Engineer: The target is a GCN5 family acetyltransferase from Alphaproteobacteria: MWVRSASQEDLEIVSTMLTETWHDTYDKIYGREKVAELTKQWHSVAALKQRLNKPRSEFIICDDGAEIGAMAFASQIDNETTMLHQLYVRPSTQGQGLGEKLLIEVEASFPDVRKVRLEVEEANERAIKFYQRNGFKQIGTTPDCGVKGSGIPAVIMEKVIW

The starting minibinder is: MKMLSRREVRRLFMRRLNRFARKNGIEHPRRYVPEEVGGLIRKVVTPNGKALTVFIDMTGGKIAEEKFDRLMDAFFDALEKALRQ

A model of the two together, with the target as the first chain:
């Protein structure tokens, strides 16, 4: 699969991919109904179009011409820091190094920042280990991952790029 | 004589691209770089459809900073001209 920038034409497929991947990942953490509610709001074509058009951001995907196997969305939040908001690999395409490919492209796309920061649910041990292998270190915690009042504890992780 | 790694080359290329984009009012310059951002060949397609390619020779996995800077100066000068055609 190749890494490229997403376009408006990709958003229906990305919406479906994110809905499926979120249920697989988060039903056990948030509950099925909560996941359906969140992903409908956050991963509608309209919501993804807003991300696509966000200034100082990059929306990238892994594609092979037949399917989209992974996506990442990141934005520069200040002069030194990029926030990695999303990085998801479809379960059927895991184990192919797609997550690592996306991290390389995110880092390359924001050459002026010194660090990349993210939040990851404490219960998502697989993701935490993935980020640790890729040079991220825990720098803090939050009681509310993603949205205020979620009640889902997360770790805050950061990678120093230069 | 400073030698640049592939990672440093990737970062510095994108820094130059971002500077070029800001100067010329181009939003989301990454969208104009096809899937080769991580390779030895860099291609940029301008908003007016002009495509330019540069080969960054990294024999031994590194390139001298002075040589890289000369390549980038020439490439982005040509890109400026192509944008105006």
């Amino acid at each position: 699969m190749w890494v490229r920038s997403a376009s408006q034409e990709d958003l229906e497929i990305v919406s479906t991919m994110l809905t499926e991947t979120w249920h697989d990942t988060y039903d056990k953490i948030y509950g099925r109904e909560k996941v359906a509610e969140l992903t409908k709001q956050w991963h509608s074509v309209a919501a993804l179009k807003q991300r696509l058009n966000k200034p100082r951001s990059e929306f990238i995907i892994c594609d092979d011409g037949a399917e989209i196997g992974a996506m990442a969305f990141a934005s520069q939040i200040d002069n030194e820091t990029t926030m990695l908001h999303q990085l998801y690999v479809r379960p059927s395409t895991q184990g192919q190094g797609l997550g690592e490919k996306l991290l390389i492209e995110v880092e390359a796309s924001f050459p002026d920042v010194r660090k990349v920061r993210l939040e990851v649910e404490e219960a998502n041990e697989r993701a935490i280990k993935f980020y640790q292998r890729n040079g991220f270190k825990q720098i803090g915690t939050t009681p509310d991952c993603g949205v205020k009042g979620s009640g889902i504890p997360a770790v805050i992780m950061e990678k120093v790029i230069w | 004589m400073k030698m640049l790694s592939r990672r440093e080359v990737r970062r510095l290329f994108m820094r130059r691209l971002n500077r070029f984009a800001r100067k010329n009012g181009i939003e989301h310059p990454r969208r104009y770089v096809p899937e080769e951002v991580g390779g030895l060949i860099r291609k940029v397609v301008t908003p007016n459809g002009k495509a330019l390619t540069v080969f960054i020779d990294m024999t031994g996995g590194k390139i001298a900073e002075e040589k890289f800077d000369r390549l980038m100066d020439a490439f982005f000068d040509a890109l400026e001209k192509a944008l105006r055609q």

Analyst: All structures and outcomes here come from computation, not from an assay.

Engineer: How would affinity compare with R10->K and M14->L in the binder?

Analyst: Predicted affinity is lower. In the parent sequence, these first-helix residues cover a nonpolar patch: R10 lies against target I104 and A108, and M14 against target A108 and P111. The replacements may fit it less well, but the mutant cannot be placed reliably.

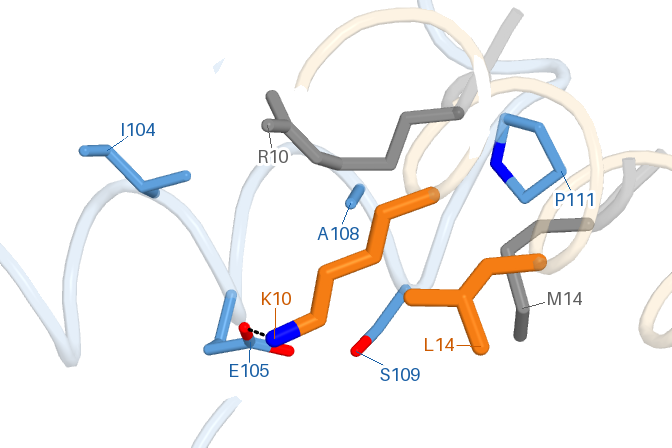
Binder R10->K and M14->L near target I104, A108 and P111, with old side chains gray, new ones orange and target residues blue. Here and below, any dashes link polar atoms that lie close in one sampled model; only those that persist from model to model count as bonds in the text.

Engineer: What do H28->D and R30->E do to complex formation?

Analyst: It is predicted to be disfavoured. Binder loop residue H28 hydrogen-bonds to the target's K54 backbone, while first-strand R30 touches target E58 and forms a salt bridge with E105. The new pose is uncertain, though those target acids could repel a glutamate.

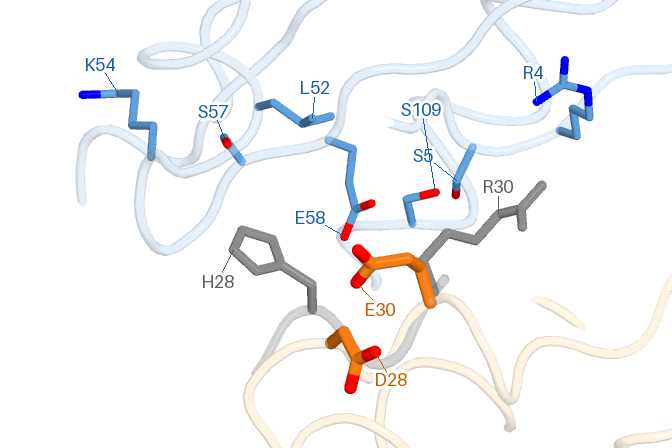
H28->D and R30->E overlaid on the parent pose, near target K54 and E58.

Engineer: How does binding shift with R22->E and G38->E?

Analyst: Predicted binding shifts downward. The binder's helical R22 and loop G38 only graze target D112 and E105, respectively. No dependable pose emerges; adding negative charge near acids may be the problem.

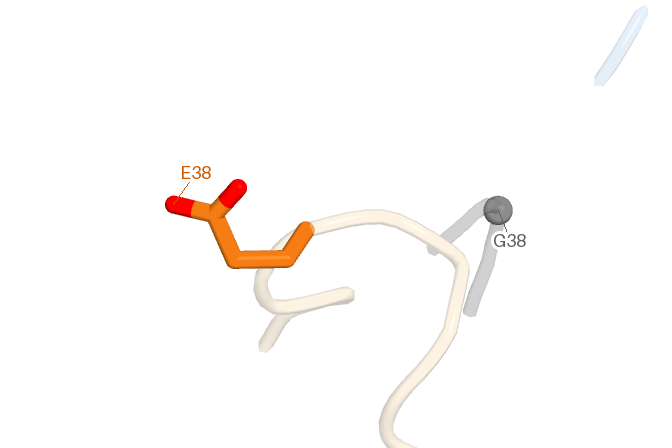
G38->E overlaid on the parent pose, with no target residue close enough to draw.

Engineer: Imagine R10->L with R31->N. How does affinity compare?

Analyst: It is expected to be lower. Binder R31, on the first strand, rests against target L52 and hydrogen-bonds to its backbone. Asparagine may be too short for that, but the new contacts are unresolved and either mutation could be responsible.

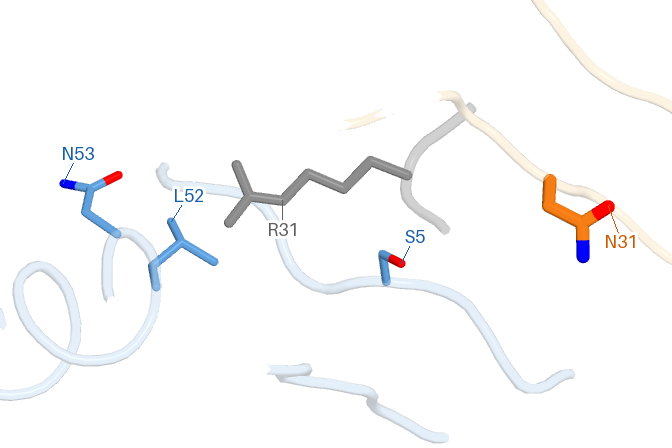
R31->N overlaid on the parent pose, near target S5, L52 and N53.

Engineer: And complex formation with R10->E and R31->S?

Analyst: It is predicted to be disfavoured, with no trustworthy placement. Serine may not reach target L52, and glutamate may cover target I104 and A108 less well than arginine's long chain.

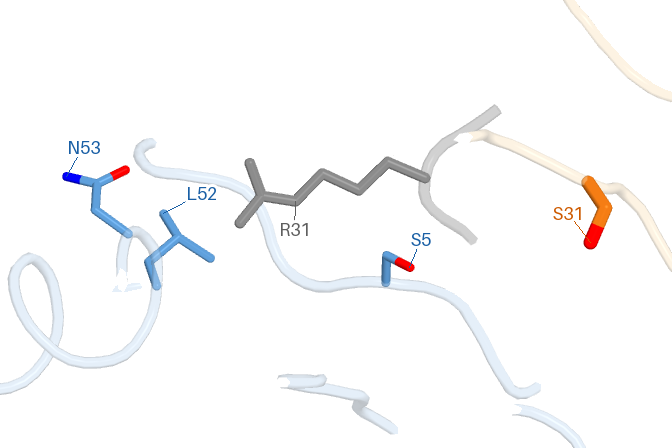
R31->S overlaid on the parent pose, near target S5, L52 and N53.

Engineer: Does binding shift with R31->A and V37->T?

Analyst: It shifts downward in the prediction, leaving the pose unsettled. Alanine removes most of the side chain that meets target L52. Threonine adds polarity at a binder loop position that only brushes target E105 and A108.

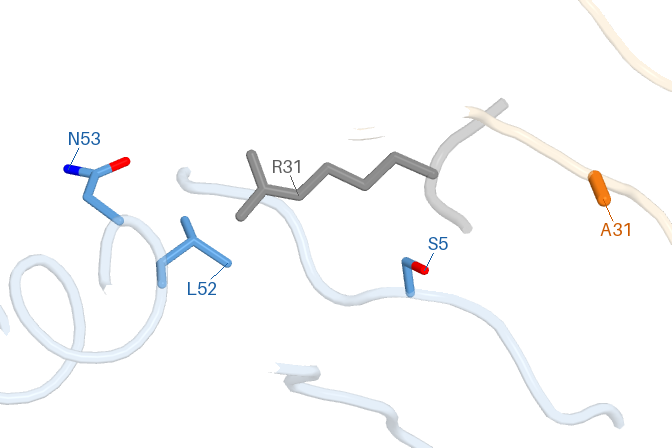
R31->A overlaid on the parent pose, near target S5, L52 and N53.

Engineer: How would affinity compare with R15->N and R30->L?

Analyst: Modelled affinity is lower. The binder's helical R15 lies against target P111, hydrogen-bonds to its backbone and pairs with D112. The mutant's contacts are uncertain, but neutral replacements cannot keep the salt bridges to target D112 and E105.

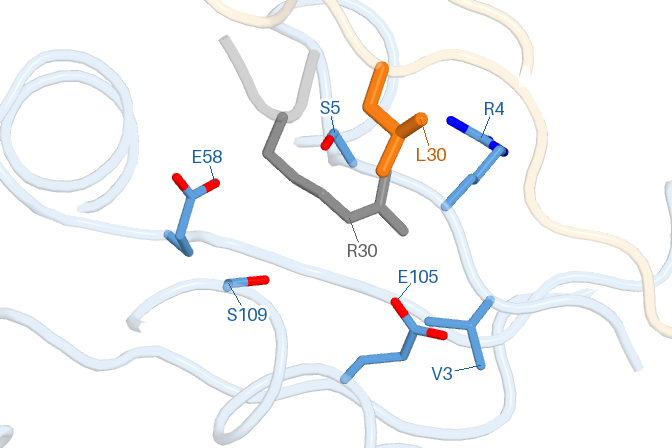
R30->L overlaid on the parent pose, near target E58 and E105.

Engineer: Predict complex formation with R10->Y and R31->S.

Analyst: It is predicted to be disfavoured, again without a clear pose. Both arginines, which contact target I104, A108 and L52, are replaced, so tyrosine's own effect cannot be separated.

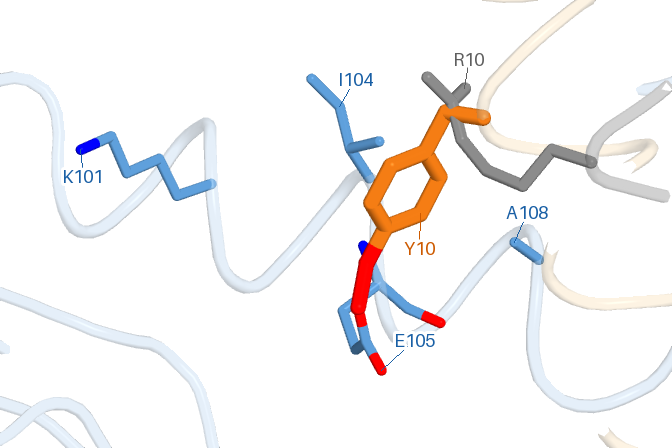
R10->Y near target K101, I104, E105 and A108.

Engineer: Which way does binding move with R11->I and M14->Y?

Analyst: Computed binding moves downward. The binder's helical R11 touches target P111 and W162 and hydrogen-bonds to the P111 backbone. Isoleucine's side chain cannot donate that bond, and tyrosine may crowd target A108, though no reliable structure confirms either explanation.

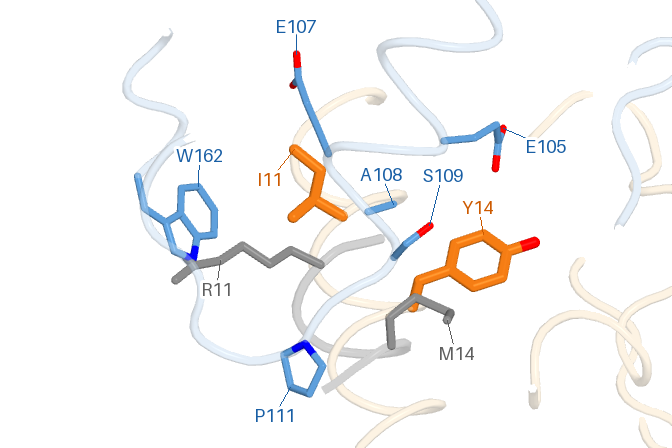
R11->I and M14->Y near target A108, P111 and W162.

Engineer: Imagine R11->E with R31->W. What happens to affinity?

Analyst: Predicted affinity is far higher, and this becomes the parent sequence. The binder repositions. W31 leaves target L52 to lie against S5 and I60, making a backbone-to-backbone hydrogen bond with S5. Binder E11 touches target A108 instead of P111 and W162. Binder H28 gains hydrogen bonds to target L52 and N53, while R30 loses its salt bridge. The broad indole ring plausibly anchors the new pose, but neither mutation is isolated.

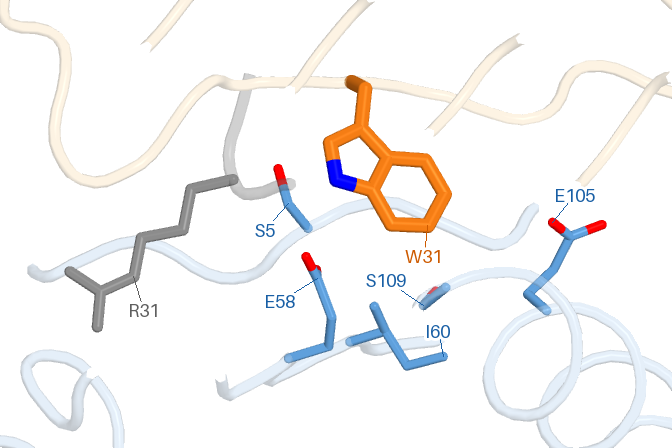
R31->W near target S5, E58 and I60, with the old binder overlaid on the new pose.

Engineer: What do E11->Q and E35->A do to complex formation?

Analyst: It is predicted to be disfavoured. Binder Q11 still touches target A108, but alanine in the loop loses the salt bridge to target K101 and only skims W2. That lost charge pair is the likelier cause.

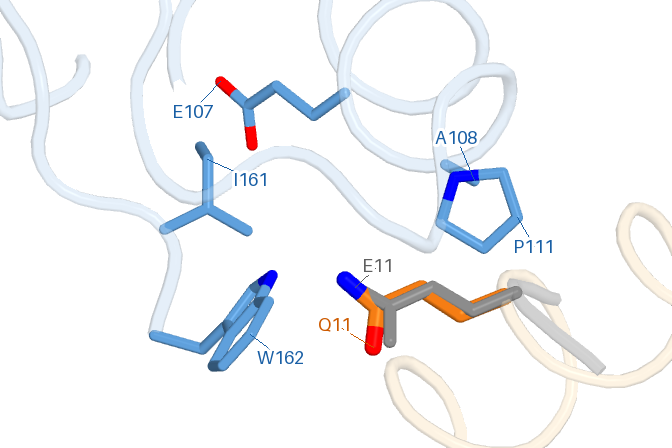
E11->Q near target A108, P111 and W162.

Engineer: How does binding shift with H28->K and I41->N?

Analyst: Predicted binding shifts upward, and both mutations join the parent sequence. Lysine trades histidine's hydrogen bonds to target L52 and N53 for bonds to the K54 and S57 backbones and the S57 side chain. Its flexible reach may suit these oxygens. Binder W31 also gains a hydrogen bond to target E58. Position 41, on the binder's second strand, has no persistent contact before or after.

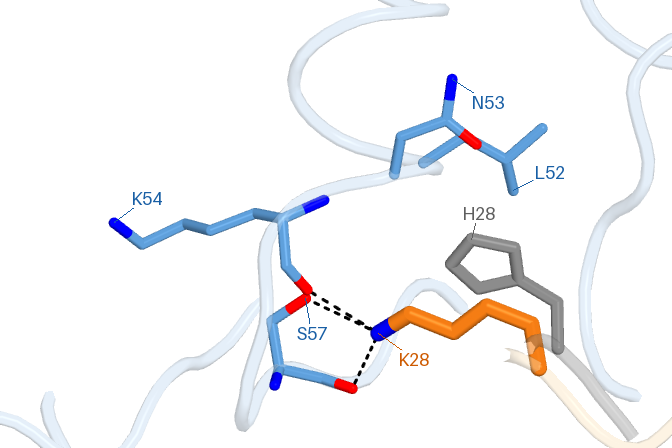
H28->K near target L52, N53, K54 and S57.

Engineer: How would affinity compare with P34->M and R42->V?

Analyst: It is expected to be far lower. Methionine keeps the loop's contact with target W2, but valine removes the second strand's salt bridge to target E105. Binder V33 also loses target V3 and E105, suggesting a wider disturbance that gains elsewhere do not offset.

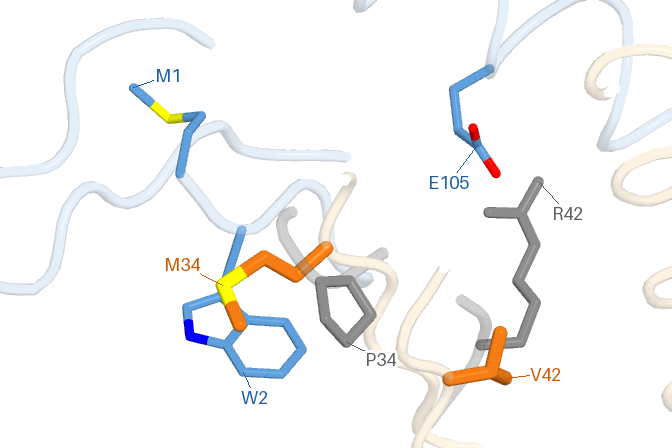
P34->M and R42->V near target M1, W2 and E105.

Engineer: Predict complex formation with R15->Q and R42->L.

Analyst: It is predicted to be strongly disfavoured. The mutant has no convincing placement, perhaps because it lacks the charges that pair with target D112 and E105.

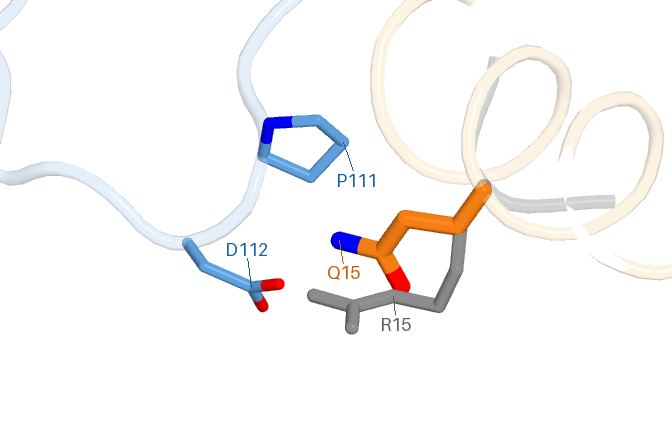
R15->Q overlaid on the parent pose, near target P111 and D112.

Engineer: Does binding shift with R15->Q and E35->H?

Analyst: Modelled binding shifts downward. Glutamine stays against target P111 but loses the D112 salt bridge, while histidine retains little of glutamate's contact with target W2. Either loss could matter.

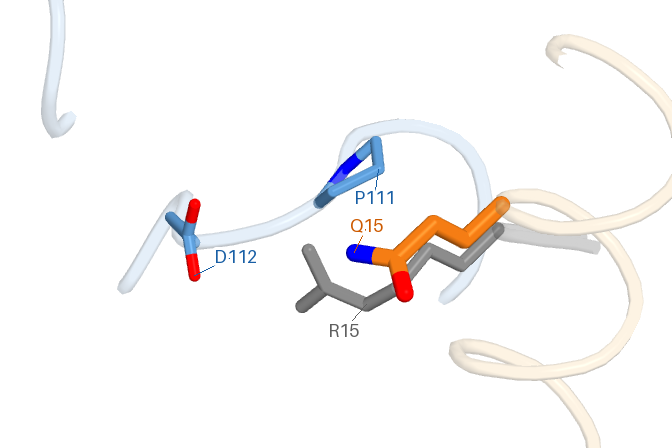
R15->Q near target P111 and D112.

Engineer: Imagine R42->Y with K50->R. How does affinity compare?

Analyst: Predicted affinity is far lower. The salt bridge to target E105 disappears, and binder V33 again loses target V3 and E105. Position 50, on the binder's third strand, makes no lasting contact either way, which points toward losing R42 as the cause.

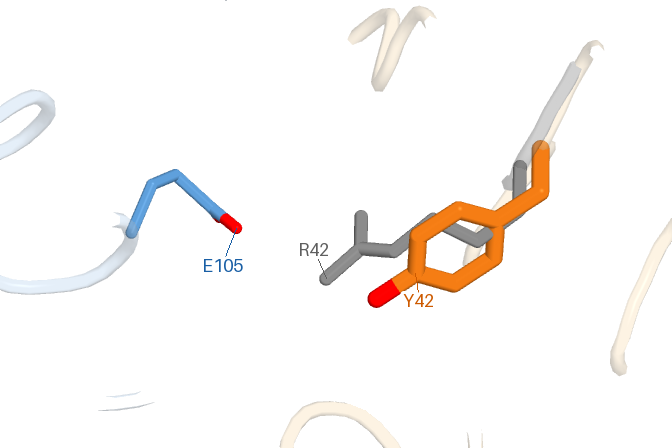
R42->Y near target E105.

Engineer: And complex formation with R7->Y and E35->S?

Analyst: It is predicted to be strongly disfavoured. In the first helix, tyrosine settles against target A108 and I161, whereas arginine only grazes I161 and W162. Binder E11 moves from target A108 to P111, and serine scarcely reaches target W2. These contacts do not readily explain so large a drop.

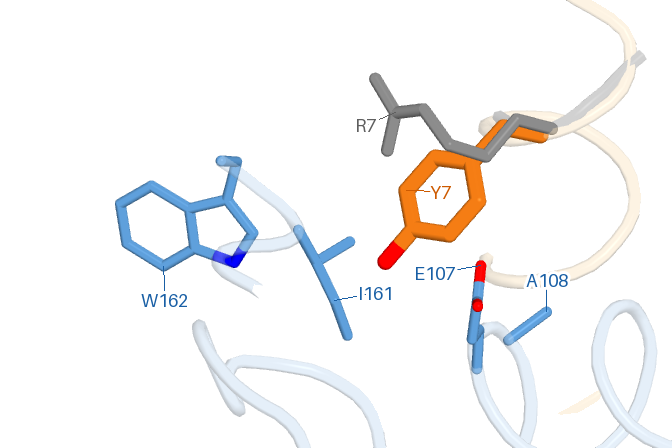
R7->Y near target A108, I161 and W162.

Engineer: How does binding shift with E11->R and L12->R?

Analyst: Predicted binding shifts upward, and both are kept. Restored R11 exchanges target A108 for P111 and W162, hydrogen-bonding to the P111 backbone. Binder R7 and R15 gain bonds to the backbones of target I161 and P111, respectively. Neighbouring position 12 has no stable contact before or after, so R11 seems the likelier contributor. This also suggests that W31 drives the earlier gain.

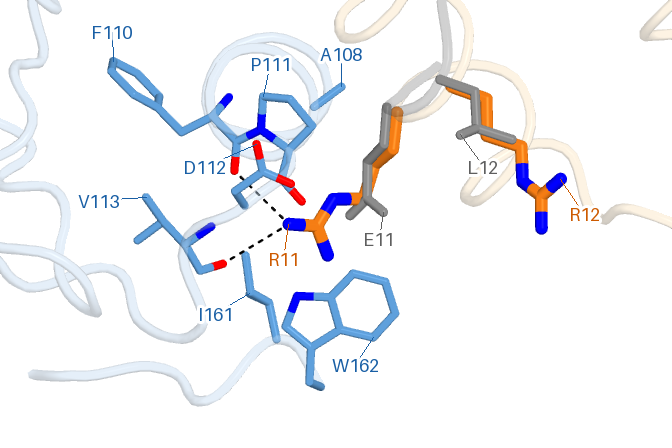
E11->R and L12->R near target P111, D112, I161 and W162.

Engineer: Which design is best overall?

Analyst: The one carrying L12->R, H28->K, R31->W and I41->N, predicted to bind far better than the start: MKMLSRREVRRRFMRRLNRFARKNGIEKPRWYVPEEVGGLNRKVVTPNGKALTVFIDMTGGKIAEEKFDRLMDAFFDALEKALRQ

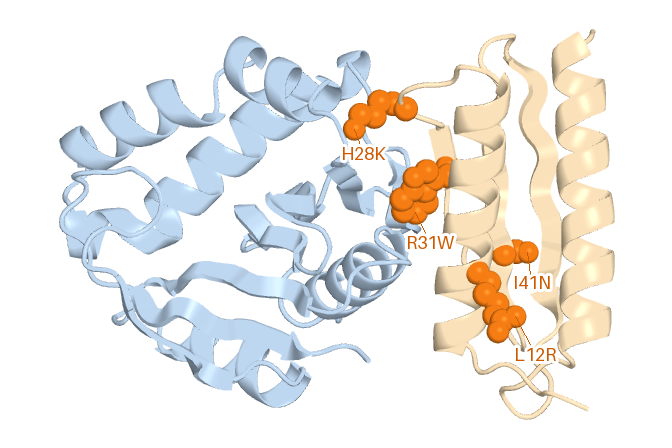
The final complex, with target pale blue, binder pale orange and side chains differing from the start as orange spheres.

Engineer: What does this target want from a binder?

Analyst: The predictions favour tryptophan at binder position 31, against target V3, S5 and I60, with the backbones of binder W31 and V33 pairing with target S5 and V3. They favour arginines at binder 15 and 42 for target D112 and E105, and long hydrogen-bond donors at binder R11 and K28 for target backbone oxygens. Binder R10 and M14 cover target I104 and A108, while binder E35 meets target W2 and K101.

They argue against removing those salt bridges, shortening binder position 31 or adding acids near the target's acidic residues. Since every mutant carries two changes, each single-position preference remains an inference.